# Fitting a nanobody to a DUF4258 protein

Our starting design was a nanobody that found no dependable seat on its target, a DUF4258 domain-containing protein from the Parcubacteria group. However plausible they seem, all the structures and binding effects here were computed, not measured.

The target: MKNFRKAKEFFWTNHAQRKMRFYRLSESRVKRVLHTPKRVEQGIAPDTAAMMQRAGTLKHPYEIWVMVQDTDKHRKIISAWRYPGTTKPGEPLPEEILREVELSIKQ

The starting nanobody: QLQLVESGGGLVQAGGSLRLSCTASGSTNAMGWFRQGPGKEREFVAVINLKRDFTYYVDSVKGRFTISRDNAKNTLYLQMNSLKSEDTAVYYCAAQTRGSTDWEYWGKGTRVTVSS

Co-folded model of the target and the binder:
Amino acid sequence: MKNFRKAKEFFWTNHAQRKMRFYRLSESRVKRVLHTPKRVEQGIAPDTAAMMQRAGTLKHPYEIWVMVQDTDKHRKIISAWRYPGTTKPGEPLPEEILREVELSIKQ
Amino acid sequence: QLQLVESGGGLVQAGGSLRLSCTASGSTNAMGWFRQGPGKEREFVAVINLKRDFTYYVDSVKGRFTISRDNAKNTLYLQMNSLKSEDTAVYYCAAQTRGSTDWEYWGKGTRVTVSS
Repeated sequence: MKNFRKAKEFFWTNHAQRKMRFYRLSESRVKRVLHTPKRVEQGIAPDTAAMMQRAGTLKHPYEIWVMVQDTDKHRKIISAWRYPGTTKPGEPLPEEILREVELSIKQ
Repeated sequence: QLQLVESGGGLVQAGGSLRLSCTASGSTNAMGWFRQGPGKEREFVAVINLKRDFTYYVDSVKGRFTISRDNAKNTLYLQMNSLKSEDTAVYYCAAQTRGSTDWEYWGKGTRVTVSS
């Protein structure tokens, strides 16, 4: 058995779980975004990132986003959402998403 | 058309260090490193976003790898310290430009082998 080091465990915040239920995003789908993101943007705080993959069809594209914060012990999933259409690199994240996440991480 | 040329791969003993380089032929919004280990899917390693002065790393390399850029040389670096056998992979440089929404430009890759 080759156990070179322990991988960090995922921690799914209550806010992220609610958003995942709302947007019908499985844990597996979220993990896939984090594994091979098409784009990585700065999150709302230090040590946070927003990662994205494309989804949908060529005719009706959308994006799946996951906001993550790494701690010493966990990869914390702070939020996840579906964005209708496409965004450009460097565009600000939606204000409503930022506000919701900010309130959730204070807990 | 943007071109990316990687170098710096090689064979190194566990615990050792390597520095990868990637020279870009034009301006970029973001550059990053991905890697593909034997029999695995390509995975994200690190990103630097030049417009926002932002870096981010996959958990497994945090504290060991440092991404940086020399603007004068238009060159992206990945300093890899405390290398482990699981770091064995082909490392790819990738870039996004202002007109691109994806990692549109990729280098051919540079192989890193970490021996035990």

Numbering runs sequentially along each chain, not by an antibody scheme. Every mutation was in the nanobody, whose binding loops are CDR1, CDR2 and CDR3.

## 1. Positions 47, 54 and 101

The first mutant changed framework valine 47 to glutamate, CDR2 phenylalanine 54 to tyrosine and CDR3 threonine 101 to aspartate. None had reliable contacts beforehand. It underperformed the start in silico, and its placement was too uncertain to explain why.

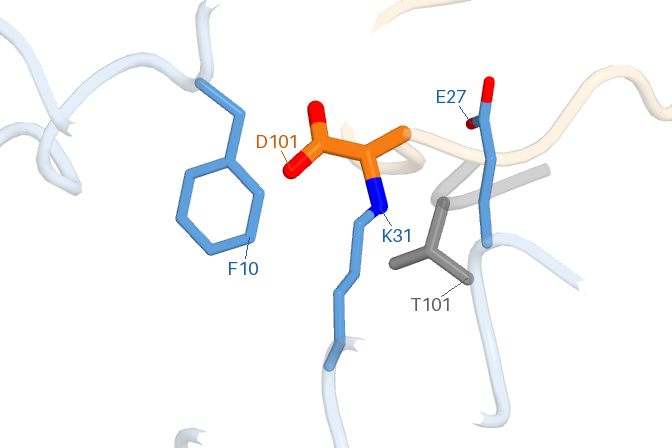
Threonine 101 to aspartate near target Phe10, Glu27 and Lys31, with the old binder overlaid on the new pose (old side chain gray, new orange, target blue). In every panel, a dashed line is a polar contact in that particular model; the text goes by what most predictions agree on, which may be fewer bonds.

## 2. Positions 54 and 102

Again from the start, phenylalanine 54 went to threonine and aspartate 102 to glutamine. Predicted binding was weaker. A ring and a charge were gone, but there was still no trustworthy interface to interpret.

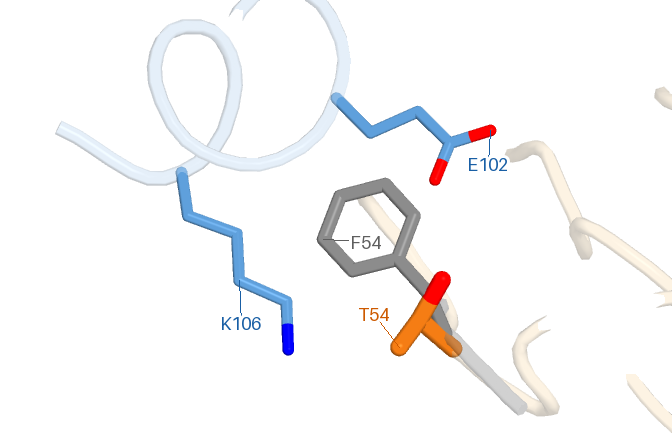
Phenylalanine 54 to threonine near target Glu102 and Lys106, with the old binder overlaid on the new pose.

## 3. Positions 56 and 103

Next came tyrosine 56 to isoleucine, just after CDR2, and tryptophan 103 to serine, in CDR3. The pair was predicted to be damaging. Its placement remained unresolved, and the start stayed the running best.

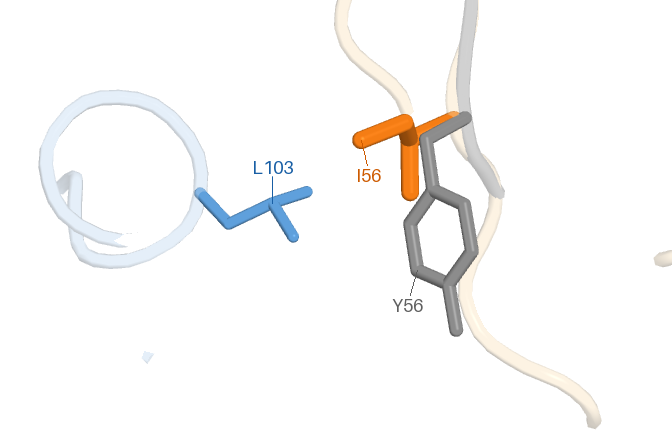
Tyrosine 56 to isoleucine near target Leu103, with the old binder overlaid on the new pose.

## 4. Position 29

In CDR1, asparagine 29, with no established partner, went to tyrosine. This mutant outperformed the start in silico and became the running best.

Now the nanobody had a definite seat. Tyr29 hydrogen-bonded to target Glu41 and lay against target Pro89 and Gly90. Tyrosine probably suited this spot because its ring could cover the loop while its hydroxyl reached a strand.

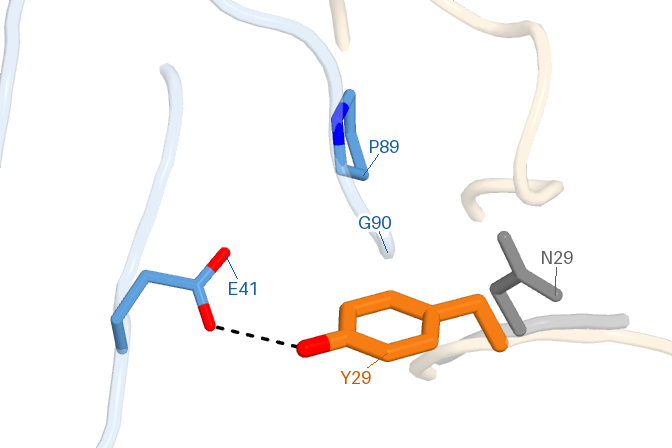
Asparagine 29 to tyrosine, with target Glu41, Pro89 and Gly90.

## 5. Positions 52, 56 and 100

Here arginine 52 went to tyrosine, tyrosine 56 to isoleucine and serine 100 to tyrosine. Arg52 had no lasting contact, and Ser100 grazed target Lys88 and Pro89. Tyr56 rested on target Val40, Ala49, Met51 and Asp70, hydrogen-bonding to Asp70 and Arg75.

Predicted binding was far weaker, and the placement became uncertain. Isoleucine cannot supply tyrosine's side-chain hydrogen bonds, a plausible cause, although the other mutations may have contributed.

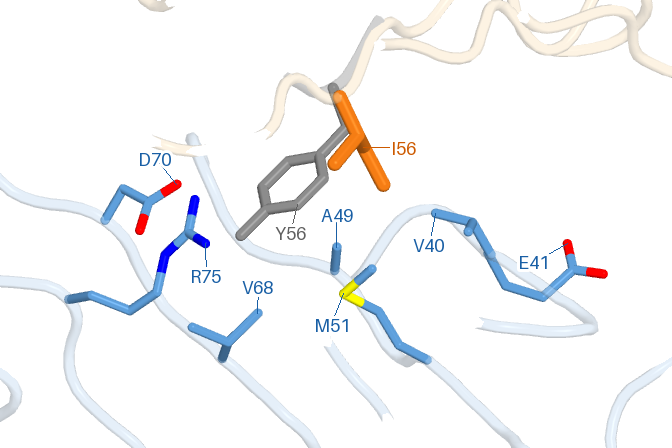
Tyrosine 56 to isoleucine, overlaid on the earlier pose, with target Val40, Ala49, Met51, Asp70 and Arg75.

## 6. Positions 29, 52 and 100

This mutant combined tyrosine 29 to histidine, arginine 52 to tyrosine and serine 100 to aspartate. Of the old residues, only Tyr29 was firmly engaged, bridging target Glu41 and the Pro89 loop.

It underperformed badly in silico and had no clear seat. Histidine may have been too short for that bridge, but its effect was not isolated.

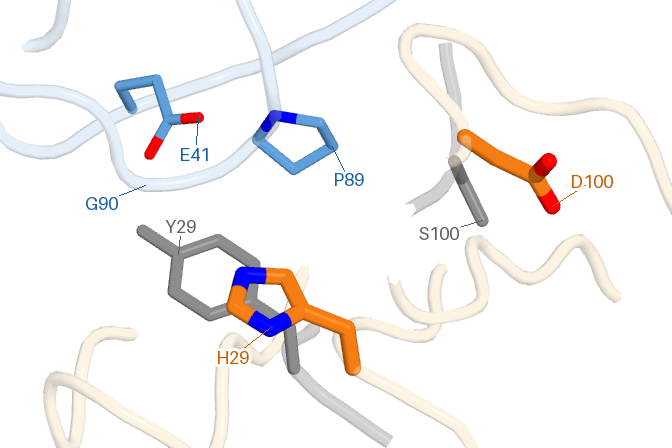
Tyrosine 29 to histidine and serine 100 to aspartate, with target Glu41, Pro89 and Gly90.

## 7. Position 103

Tryptophan 103, which hydrogen-bonded to the backbone of target Pro37 and leaned on target Lys38, went to phenylalanine. The mutation was predicted to be advantageous and was carried forward.

Phe103 lay against target Lys38 and Arg39 and formed a backbone-to-backbone hydrogen bond with Lys38. Nanobody Thr101 gained contacts with target Arg39 and Thr86, although nanobody Tyr56 and Gln96 lost some. The smaller ring may have let CDR3 settle along the target strand.

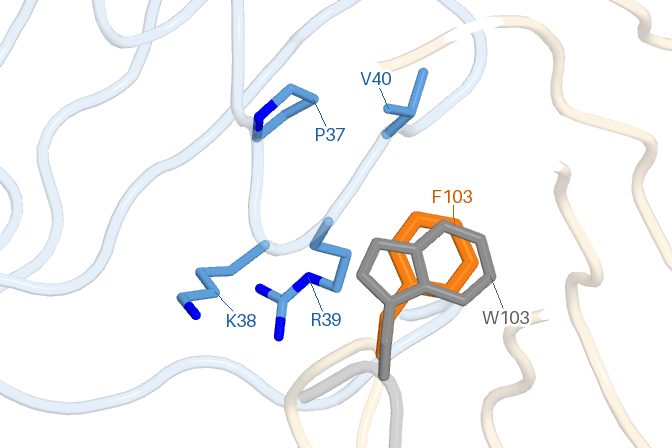
Tryptophan 103 to phenylalanine, with target Pro37, Lys38, Arg39 and Val40.

## 8. Positions 28 and 101

Threonine 28 went to isoleucine and threonine 101 to glycine. Thr28 had no regular partner, while Thr101 touched target Thr86 and hydrogen-bonded to target Arg54 and, through its backbone, Arg39.

Predicted binding was stronger, making this the running best. Ile28 stayed unengaged, Gly101 kept the backbone bond, and nanobody Asp102 and Tyr56 now met target Arg54 and Val68, respectively. Glycine perhaps made room for its neighbour, but neither mutation was tested alone.

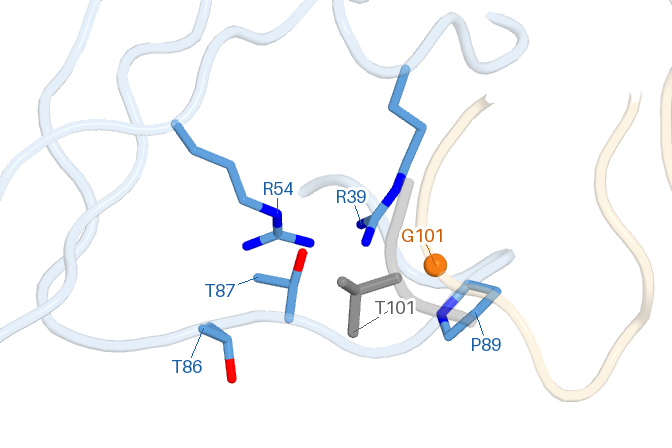
Threonine 101 to glycine, with target Arg39, Arg54 and Thr86.

## 9. Positions 30, 51 and 52

Alanine 30 went to leucine, lysine 51 to arginine and arginine 52 to lysine, all at positions without persistent contacts. The set was predicted to be tolerated but was not kept. Leu30 only brushed target Val40, which nanobody Phe44 stopped touching, and the swapped basic residues stayed unengaged.

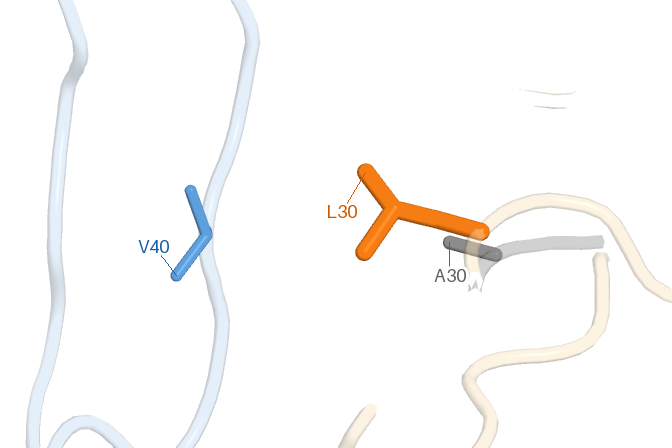
Alanine 30 to leucine, with target Val40.

## 10. Position 54

Phenylalanine 54, which covered target Val40, Glu41, Gln42 and Ala49, went to serine. This mutant was expected to be a far weaker binder and could no longer be placed reliably. A small polar side chain presumably could not replace the ring's broad packing.

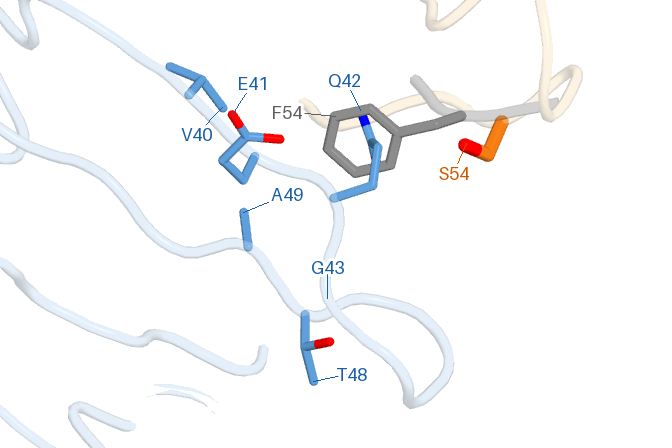
Phenylalanine 54 to serine, with target Val40, Glu41, Gln42 and Ala49.

## 11. Position 30

The unengaged alanine 30 went to leucine again, this time alone. Predicted binding was essentially unchanged, and the running best stood. Leu30 again skimmed target Val40 while nanobody Phe44 lost it, possibly an even trade.

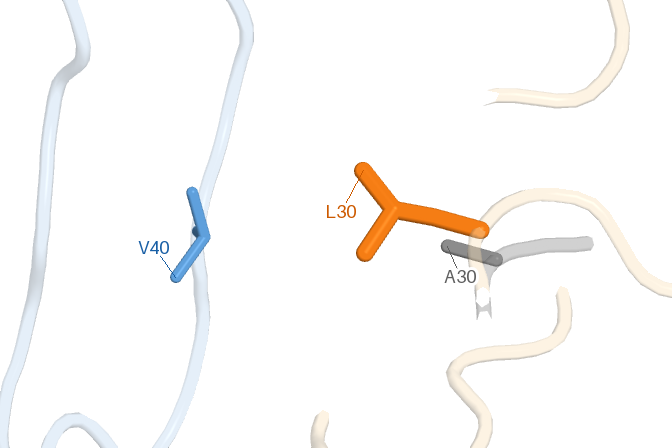
Alanine 30 to leucine, beside target Val40.

## 12. Positions 30, 50 and 52

Alanine 30 to leucine returned with leucine 50 to tryptophan and arginine 52 to lysine. None of the old residues held the target steadily. The mutant merely matched the running best in silico and was set aside. Trp50 found no partner, while Leu30 and Lys52 only grazed target Val40 and Gln42, probably too lightly to matter.

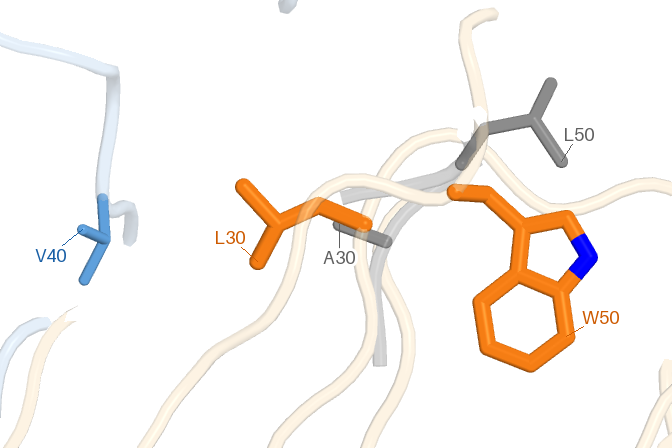
Alanine 30 to leucine and leucine 50 to tryptophan, with target Val40.

## 13. Position 54

On the patch around target Val40 and Ala49, phenylalanine 54 went to tryptophan. The mutation was predicted to be tolerated, without displacing the running best. Trp54 covered the same residues, suggesting that either aromatic side chain sufficed and extra size added little.

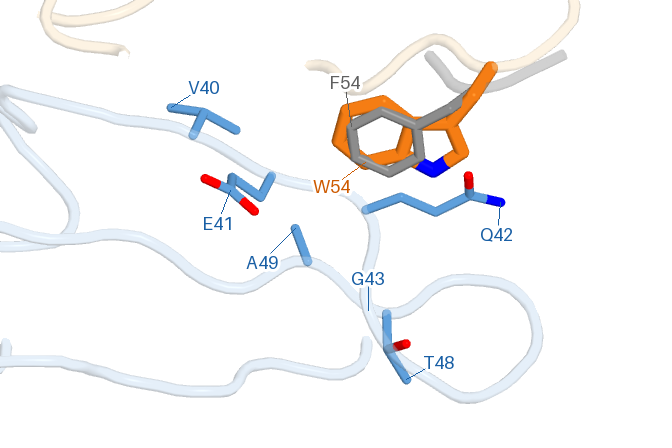
Phenylalanine 54 to tryptophan, with target Val40, Glu41, Gln42 and Ala49.

## 14. Positions 30, 51 and 53

Alanine 30 to leucine and lysine 51 to arginine now accompanied aspartate 53 to asparagine. Only Asp53 had reached the target, lightly, at Gln42.

Predicted binding was weaker, though the contacts hardly changed and offered no explanation. Because the other two mutations had appeared in a tolerated mutant, suspicion fell on the lost negative charge.

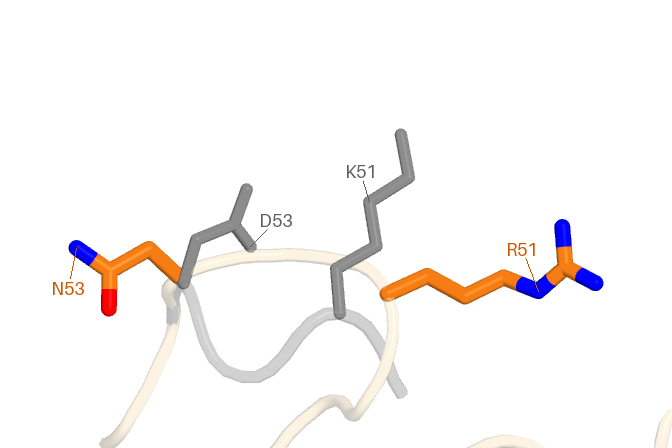
Aspartate 53 to asparagine and lysine 51 to arginine, with no target residue close enough to draw.

## 15. Position 52

Arginine 52, still without a stable partner, went to lysine alone. Predicted binding stayed level, and the running best remained. Lys52 was equally unengaged, consistent with a conservative swap outside the main interface.

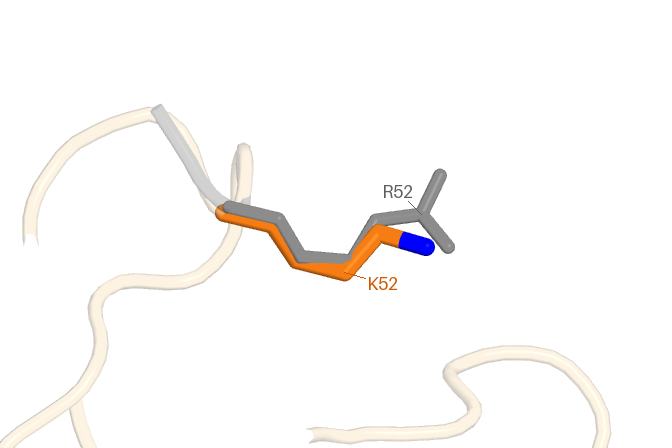
Arginine 52 to lysine, with no target residue within drawing range.

## 16. Position 100

Serine 100, in faint contact with target Pro89, went to alanine. The mutant underperformed in silico. Ala100 kept that faint touch, so the contacts did not explain the loss. Perhaps the hydroxyl had helped shape CDR3.

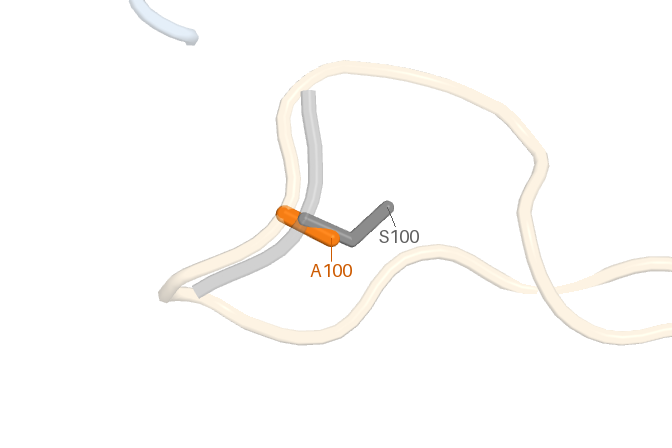
Serine 100 to alanine, with no target residue near enough to show.

## 17. Positions 50, 52 and 96

Leucine 50 to tryptophan and arginine 52 to lysine came with glutamine 96 to alanine, in CDR3. Gln96 had brushed target Arg39, and the others had no lasting contacts.

This mutant was expected to be a stronger binder and became the running best. Trp50 and Ala96 had no steady partners, and Lys52 only grazed target Gln42. Elsewhere, nanobody Tyr29 and Phe103 gained packing against target Glu41 and Lys38, respectively, and the backbone of nanobody Ser100 hydrogen-bonded to target Arg39. Trimming Gln96 may have let the loops settle closer, though that mutation was never isolated.

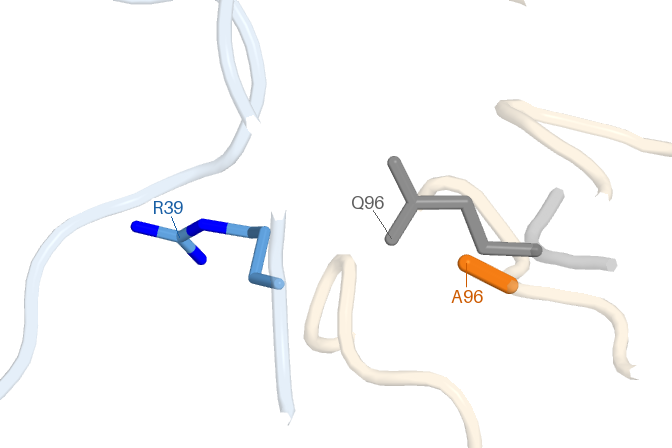
Glutamine 96 to alanine, with target Arg39.

## What the predictions favored

That last mutant was the best overall, with a confidently modelled interface and far stronger predicted binding than the start. It carried Ile28, Tyr29, Trp50, Lys52, Ala96, Gly101 and Phe103.

Its sequence: QLQLVESGGGLVQAGGSLRLSCTASGSIYAMGWFRQGPGKEREFVAVINWKKDFTYYVDSVKGRFTISRDNAKNTLYLQMNSLKSEDTAVYYCAAATRGSGDFEYWGKGTRVTVSS

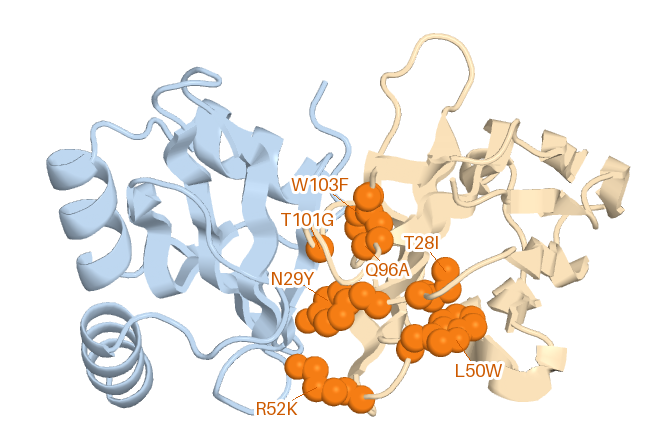
The final complex, with the target pale blue, the nanobody pale orange and side chains that differ from the start as orange spheres.

The predictions favored aromatic side chains across the target's strands. Nanobody position 29 suited a tyrosine linking target Glu41 to the Pro89 loop, and position 54 suited phenylalanine or tryptophan over target Val40 to Gln42. Tyrosine at 56 combined hydrophobic packing with hydrogen bonds to target Asp70 and Arg75. At 103, phenylalanine was preferred to tryptophan beside target Lys38.

The nanobody's framework also took part, with Phe44 and Val47 against target Val40. Around this core, modelled salt bridges joined nanobody Glu41, Asp59, Lys62 and Asp102 to target Arg32, Lys8, Asp70 and Arg54, respectively.

The predictions argued against serine at nanobody position 54 and alanine at 100, and showed no gain from leucine at 30. More tentatively, since these mutations came in groups, they favored small residues at 96 and 101, keeping Asp53, and leaving the tyrosines at 29 and 56 in place.